Client: The target is a DUF3768 domain-containing protein from Alphaproteobacteria.

Target sequence: MDASSHEQSTLIRDMNDAFRRTFAGGLVMTTQGVRDLPNDRQRQLLQALRSFNEFSEDNDPYGEHDFGAVTVGDDRFFWKIDYYDTDLAGHSPDATDPAVTRRVMTLMRADEY

Starting minibinder: MVRIPITRIRYDEDDDIYFVDLYLYYVDDDGDDVKDLIESHLVPKDEIAEVVKINLKKAKKLLSQ

Co-folded model of the target and the binder:
Amino acid sequence: MDASSHEQSTLIRDMNDAFRRTFAGGLVMTTQGVRDLPNDRQRQLLQALRSFNEFSEDNDPYGEHDFGAVTVGDDRFFWKIDYYDTDLAGHSPDATDPAVTRRVMTLMRADEY
Amino acid sequence: MVRIPITRIRYDEDDDIYFVDLYLYYVDDDGDDVKDLIESHLVPKDEIAEVVKINLKKAKKLLSQ
């Protein structure tokens, strides 16, 4: 029975959505290419990130809401949430457990990926 | 050459978020000031102290020679 697996994906999705919308509970990083944008572009990008809802089976097959692409003007950006152990040394042993997980969201230009 | 870590904090009132940036500052062989951005974090107010500590640890690691 995959009910436990589906429940884990829903927990991860809810944590990822809350993190993406609030920037709280993990580390949010931007790359040089994002940091160098004019301030109004950075604001537009952050608004697009917080309101992102374009998940599909093609780009989000496990329903975790851990990756997406946004377009601001003619520029394309990716965002991605990774699950590290608390030392940031490797993968988290259990992404559903905040006590052993450090979430890191990286916001980058598409050509930096 | 002496490399100086600089933490810069900037508030963005439109998004109610802080940028916490880590730079390394130095003067290069041509005498020009260089400020290399190492890492940029977007940080809610309540998490600024934690992120600054992370930046300090990273700076110490980079400067341990």

Consultant: Every structure here, and every verdict on whether binding rises, falls or holds, is computed rather than measured.

Client: Does the binder mutant E50W outperform the starting design?

Consultant: No, it is predicted to underperform. Position 50 lies in the binder's helix, but neither version docks convincingly, so there are no contacts to explain the loss.

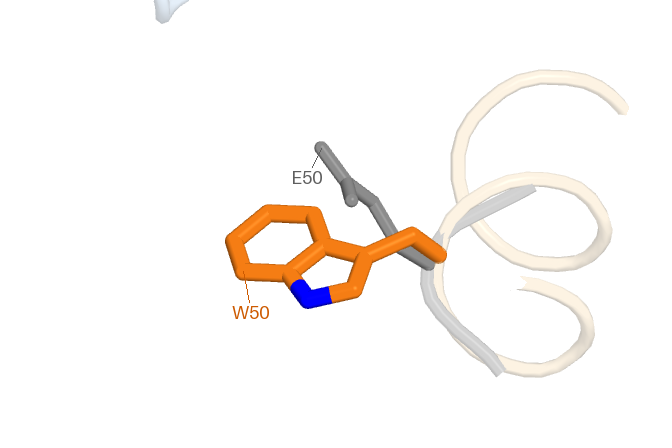
E50W, with the old binder laid onto the new pose, the old side chain gray and the new one orange; target residues, blue in close-ups, are too distant to appear. Dashes in these pictures mark polar contacts in a single prediction; the description keeps to bonds found in a majority of the models.

Client: Do S40F, L42I and E50N make it a better binder?

Consultant: No, a worse one, by prediction. The first two alter the binder's third strand and the last its helix. The binding mode remains uncertain, and no single mutation can be blamed. The starting design stays.

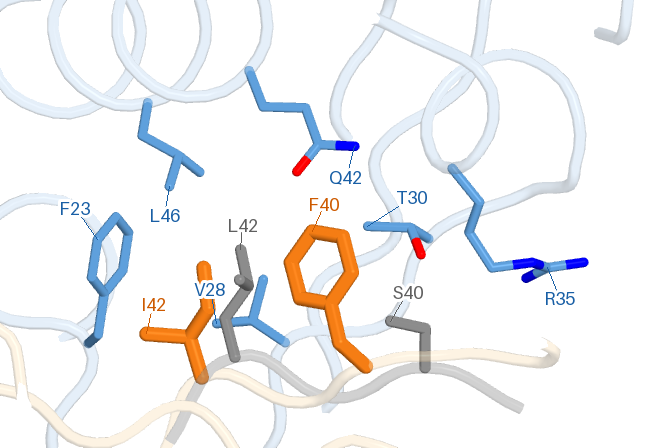
L42I and S40F with target residues F23, V28, T30, R35, Q42 and L46.

Client: What does D12L do to the strength of the complex?

Consultant: It is predicted to strengthen it, and this mutant becomes the running best. L12, on the binder's first strand, grazes the target's Q42 and L46. Contact that light explains little, though removing a charge near the nonpolar target residue L46 may help.

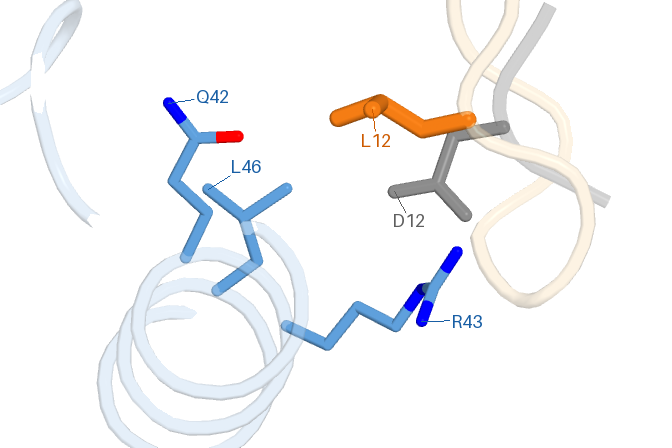
D12L with target residues Q42, R43 and L46.

Client: How do you rate adding F19W, P44L and L62V?

Consultant: Most likely beneficial to predicted binding, and all three carry forward. On the second strand, W19 keeps phenylalanine's contacts with the target's T30, R35 and Q42, reaches its V34, and hydrogen-bonds to its T30, something a phenyl ring cannot do. In a binder loop, L44 touches target A24, where proline also touched F23. Helix position 62 makes no lasting contact either way. Elsewhere, binder D15 gains a salt bridge to target R50, binder D14 loses one to target R43, and binder E47 loses its hold on target A24 and G25. The credit cannot be divided among the mutations.

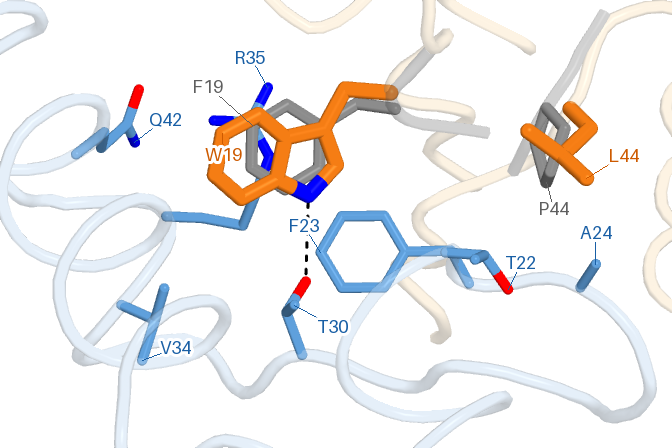
F19W and P44L with target residues including F23, A24, T30, V34, R35 and Q42.

Client: Does the L42N mutant outperform the running best?

Consultant: No, it is predicted to bind far worse. The binder's L42 pairs its backbone with target V28 and nestles among the target's F23, V28, T30 and L46. With asparagine, no reliable docking emerges, probably because a polar amide suits this largely hydrophobic patch poorly.

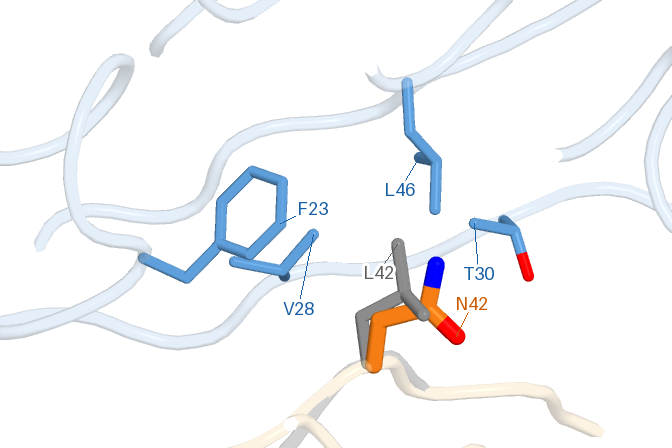
L42N laid onto the earlier design's pose, with target residues F23, V28, T30 and L46.

Client: Does V51A make this a better binder?

Consultant: No, a much worse one in the prediction. The binder's V51 only brushes target L27, yet alanine leaves the complex without a dependable arrangement. That contact hardly explains the drop; perhaps valine helps seat the helix against the binder's own strands.

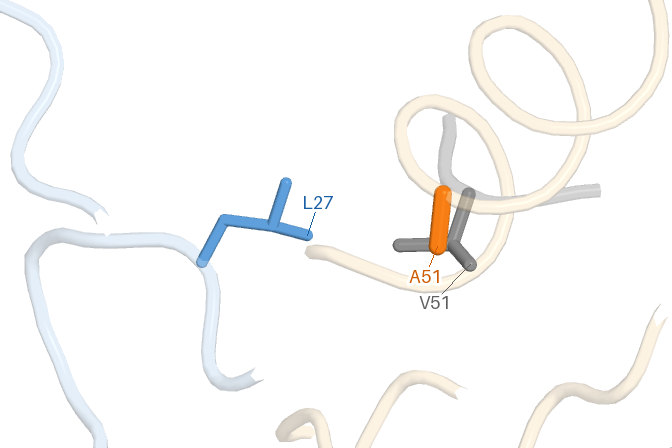
V51A with target residue L27.

Client: What does H41F do to the strength of the complex?

Consultant: It is predicted to weaken it greatly. On the third strand, H41 lies against the target's L27, V28 and M29, whereas phenylalanine retains only M29. Some contacts appear elsewhere, but binder W19 loses target R35 and binder L42 loses target T30. The smaller, polar histidine ring may let the strand sit better.

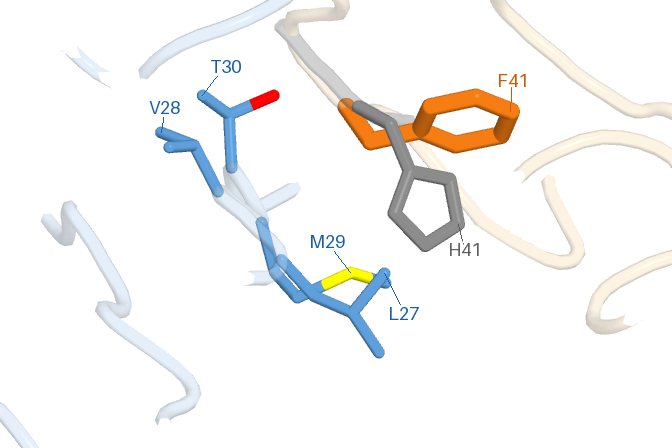
H41F with target residues L27, V28, M29 and T30.

Client: Rate I17L, S40D and L44A as a set.

Consultant: Very harmful to predicted binding, most likely. In the running best, I17 touches target F23, L44 touches target A24, and S40 hydrogen-bonds to target T30 and R35. The mutant cannot be placed reliably, and any of these disturbances could be responsible.

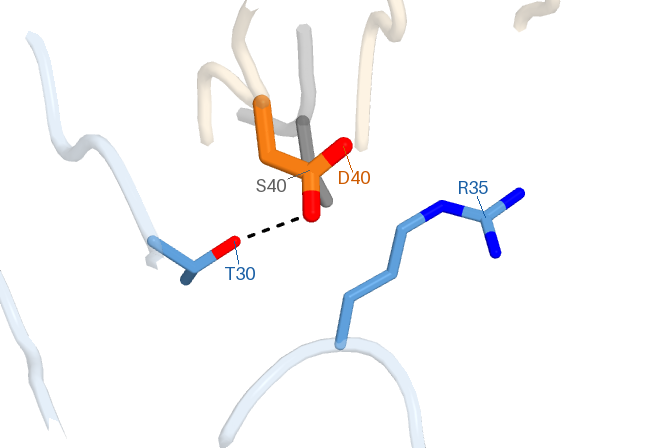
S40D with target residues T30 and R35.

Client: Does E50L outperform the running best?

Consultant: No, it is expected to bind less well. The binder's E50 forms a salt bridge with target R102, while leucine merely skims that arginine and target L27. Losing the charge pair is the likely cost, even though binder D14 regains its bridge to target R43.

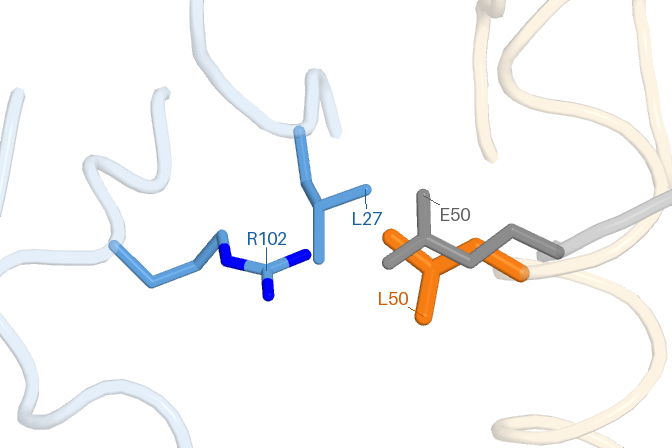
E50L with target residues L27 and R102.

Client: Do W19F, H41Y and N55F make a better binder?

Consultant: No, a worse one, as modelled. The binder's F19 keeps only target Q42 of tryptophan's partners, and its Y41 misses target V28. Helix position 55 has no stable contact before or after. The bridge from binder D15 to target R50 also goes. Thinner packing is a plausible cause, though the mutations' shares are unknown.

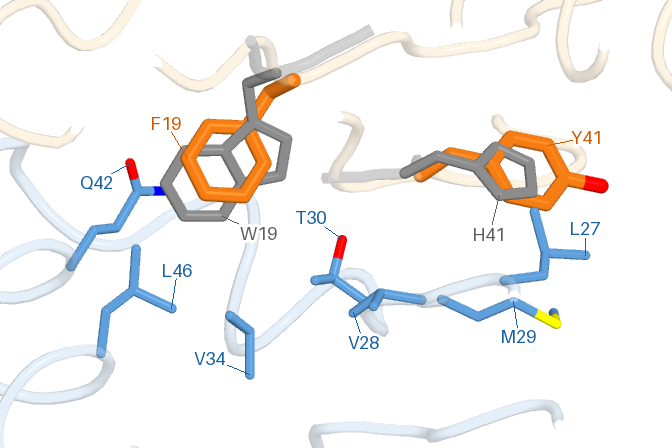
W19F and H41Y with target residues including L27, V28, M29, T30, V34 and Q42.

Client: What does R10E do to the strength of the complex?

Consultant: It strengthens it greatly in the prediction and joins the running best. On the first strand, R10 hydrogen-bonds to the target's N39 and Q42 but puts a positive charge beside its R35. Glutamate turns that repulsion into a salt bridge, which probably drives the gain. Binder D14 also bridges to target R43. Binder W19 moves its hydrogen bond from target T30 to Q42 and leaves target V34, while binder S40 retains only its backbone bond to target T30.

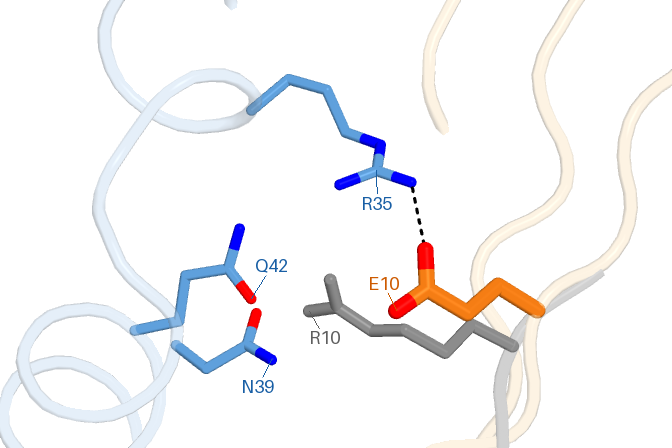
R10E with target residues R35, N39 and Q42.

Client: How would you rate W19D, H41F and L42I?

Consultant: Most likely very harmful, the predictions say. The binder's D19 gains a salt bridge with target R35 but gives up target T30 and Q42. Its F41 loses target V28, while its I42 keeps leucine's contacts. The new charge pair seems not to compensate, though H41F, already damaging alone, could explain much of the drop.

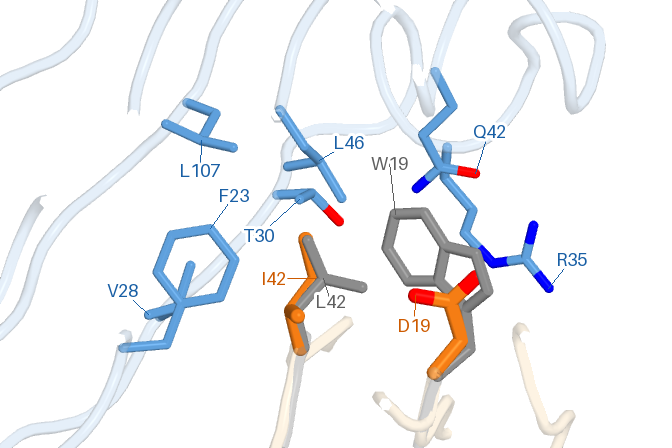
L42I and W19D with target residues including F23, V28, T30, R35, Q42 and L46.

Client: Does the L44Y mutant outperform the running best?

Consultant: No, its computed binding is weaker. The binder's L44 now rests on target F23 and A24. Tyrosine keeps both and hydrogen-bonds to the backbone of target T22, but binder D15, H41 and L42 lose target R50, V28 and T30, respectively. The bulkier ring may nudge its neighbours out of place.

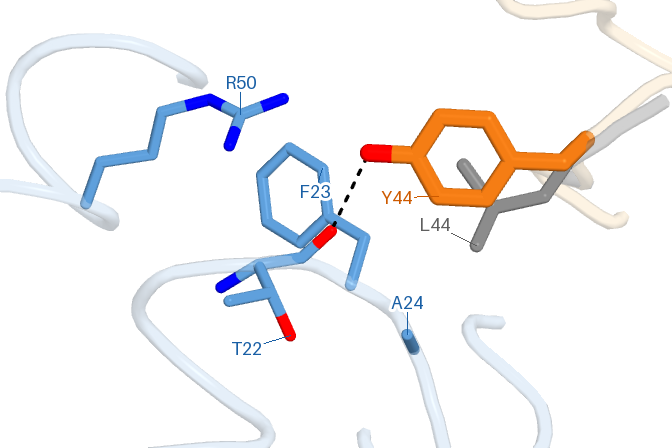
L44Y with target residues T22, F23, A24 and R50.

Client: Do D15L, I17L and S40W improve the binder?

Consultant: No, they are predicted to make it worse. In a binder loop, L15 lies against target R43 and L46 but cannot form aspartate's salt bridge to target R50. Binder L17 still meets target F23, and binder W40 adds target T31 and Q32, while binder L37 loses target R35. The lost bridge or crowding by tryptophan could be responsible.

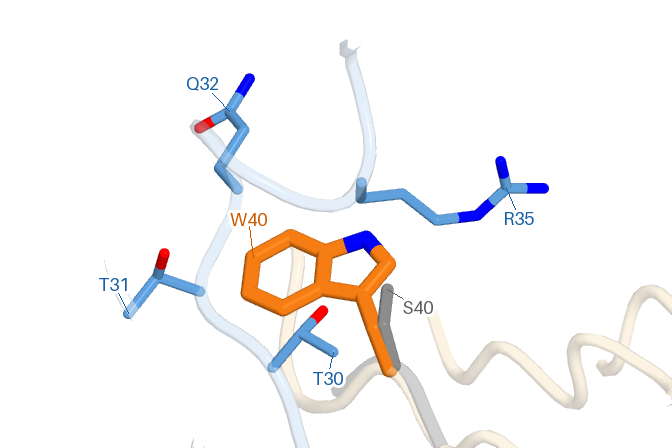
S40W with target residues T30, T31, Q32 and R35.

Client: What do W19Q, S40Y and E47M do to the complex?

Consultant: They are expected to weaken it severely, and no trustworthy docking remains. The binder loses W19's broad ring against target T30, R35 and Q42, and gains bulk where S40 pairs with target T30. Its helix residue E47 only grazes the target's loop from F23 to G26, so I suspect the first two mutations, though neither is isolated.

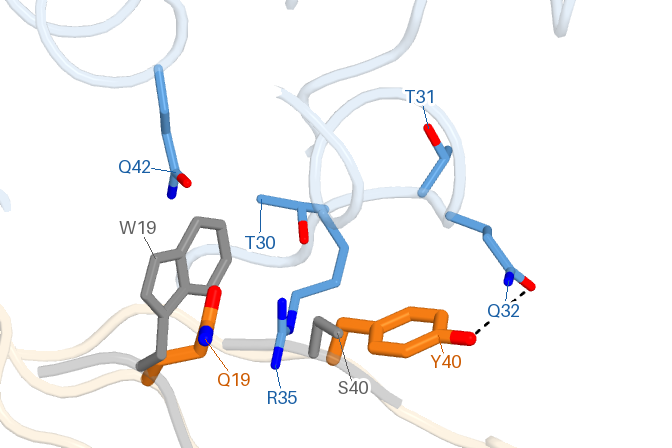
S40Y and W19Q with target residues T30, T31, Q32, R35 and Q42.

Client: Rate L44G as a change to binding.

Consultant: Strongly harmful, most likely, going by the prediction. Glycine has no side chain to cover target F23 and A24. The loss spreads: binder L42 leaves target F23 and T30, and binder H41 leaves target L27. Leucine seems to anchor this end of the third strand.

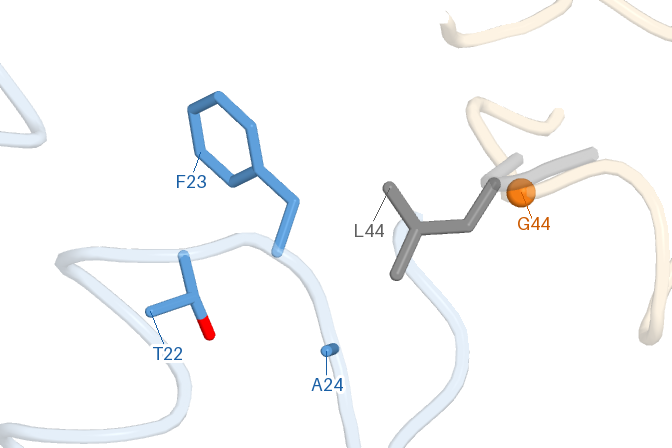
L44G with target residues T22, F23 and A24.

Client: Does the mutant with D14G, D15E and I17V outperform the running best?

Consultant: Yes, it is predicted to, and all three are kept. Binder G14 gives up the salt bridge to target R43, but the longer E15 keeps target L46 and R50, leans on target R43 and hydrogen-bonds to target Q47. Binder V17 still meets target F23, and the backbone of binder E13 now bonds to target R43. Extra reach and loop flexibility may work together, but their effects cannot be separated.

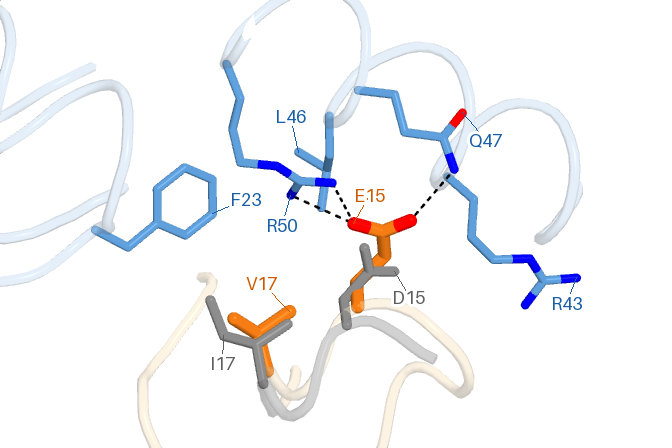
D15E and I17V with target residues F23, R43, L46, Q47 and R50.

Client: Does A49G make this a better binder?

Consultant: No, predicted binding is about the same, so alanine stays. Neither residue at this binder helix position makes lasting contact with the target, which fits the result.

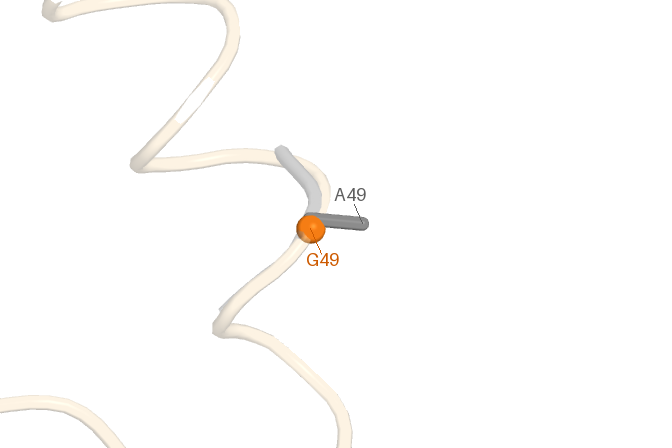
A49G, with no target residue near enough to draw.

Client: What do S40N, H41I and L44K do to the strength of the complex?

Consultant: They weaken it, as computed. Binder N40 preserves serine's contacts, but I41 loses target L27, and K44 only skims target T22 and F23. Binder L42 also slips off target F23 and T30. Poorer hydrophobic packing is the probable cause, with no one mutation singled out.

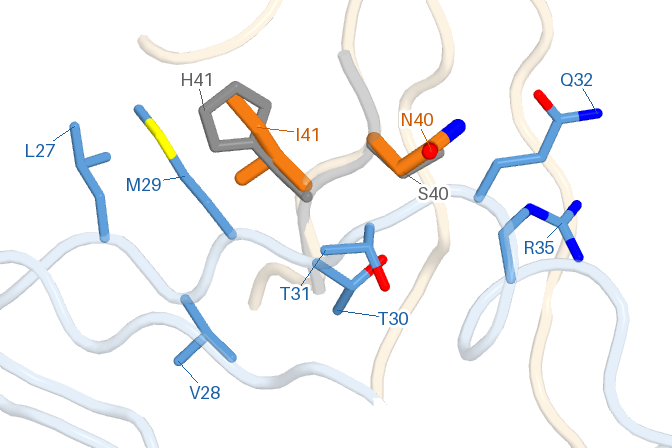
S40N and H41I with target residues including L27, M29, T30 and R35.

Client: Which design is best overall?

Consultant: The one carrying R10E, D12L, D14G, D15E, I17V, F19W, P44L and L62V. It is predicted to bind far better than the start, with a confidently modelled interface.

Final sequence: MVRIPITRIEYLEGEDVYWVDLYLYYVDDDGDDVKDLIESHLVLKDEIAEVVKINLKKAKKVLSQ

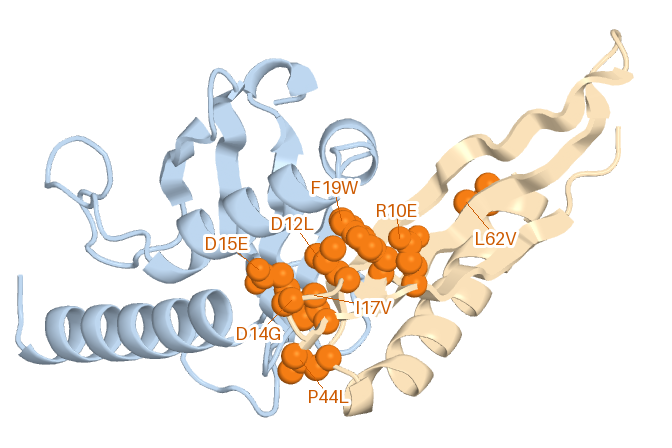
The final complex, with the target pale blue, the binder pale orange and side chains that differ from the start as orange spheres.

Client: What does this target want from a binder?

Consultant: The predictions favor a strand that pairs with the backbone of target V28 and T30, here through binder L42 and S40. Around it they favor leucine at binder position 42 for the hydrophobic patch, leucine at 44 over target F23 and A24, histidine at 41 against target L27 and M29, and tryptophan at 19 across target T30, R35 and Q42. Serine looks safest at 40, although its replacements all come with other mutations.

They also favor acidic side chains facing the target's arginines: binder E10 and D21 for R35, binder E15 for R50, and binder E50 for R102. Leucine is preferred to aspartate at binder position 12.

They disfavor a positive charge beside target R35 and, on the binder, an uncharged residue at 50, a polar amide at 42, larger rings at 41, glycine or tyrosine at 44, and trimming V51 to alanine.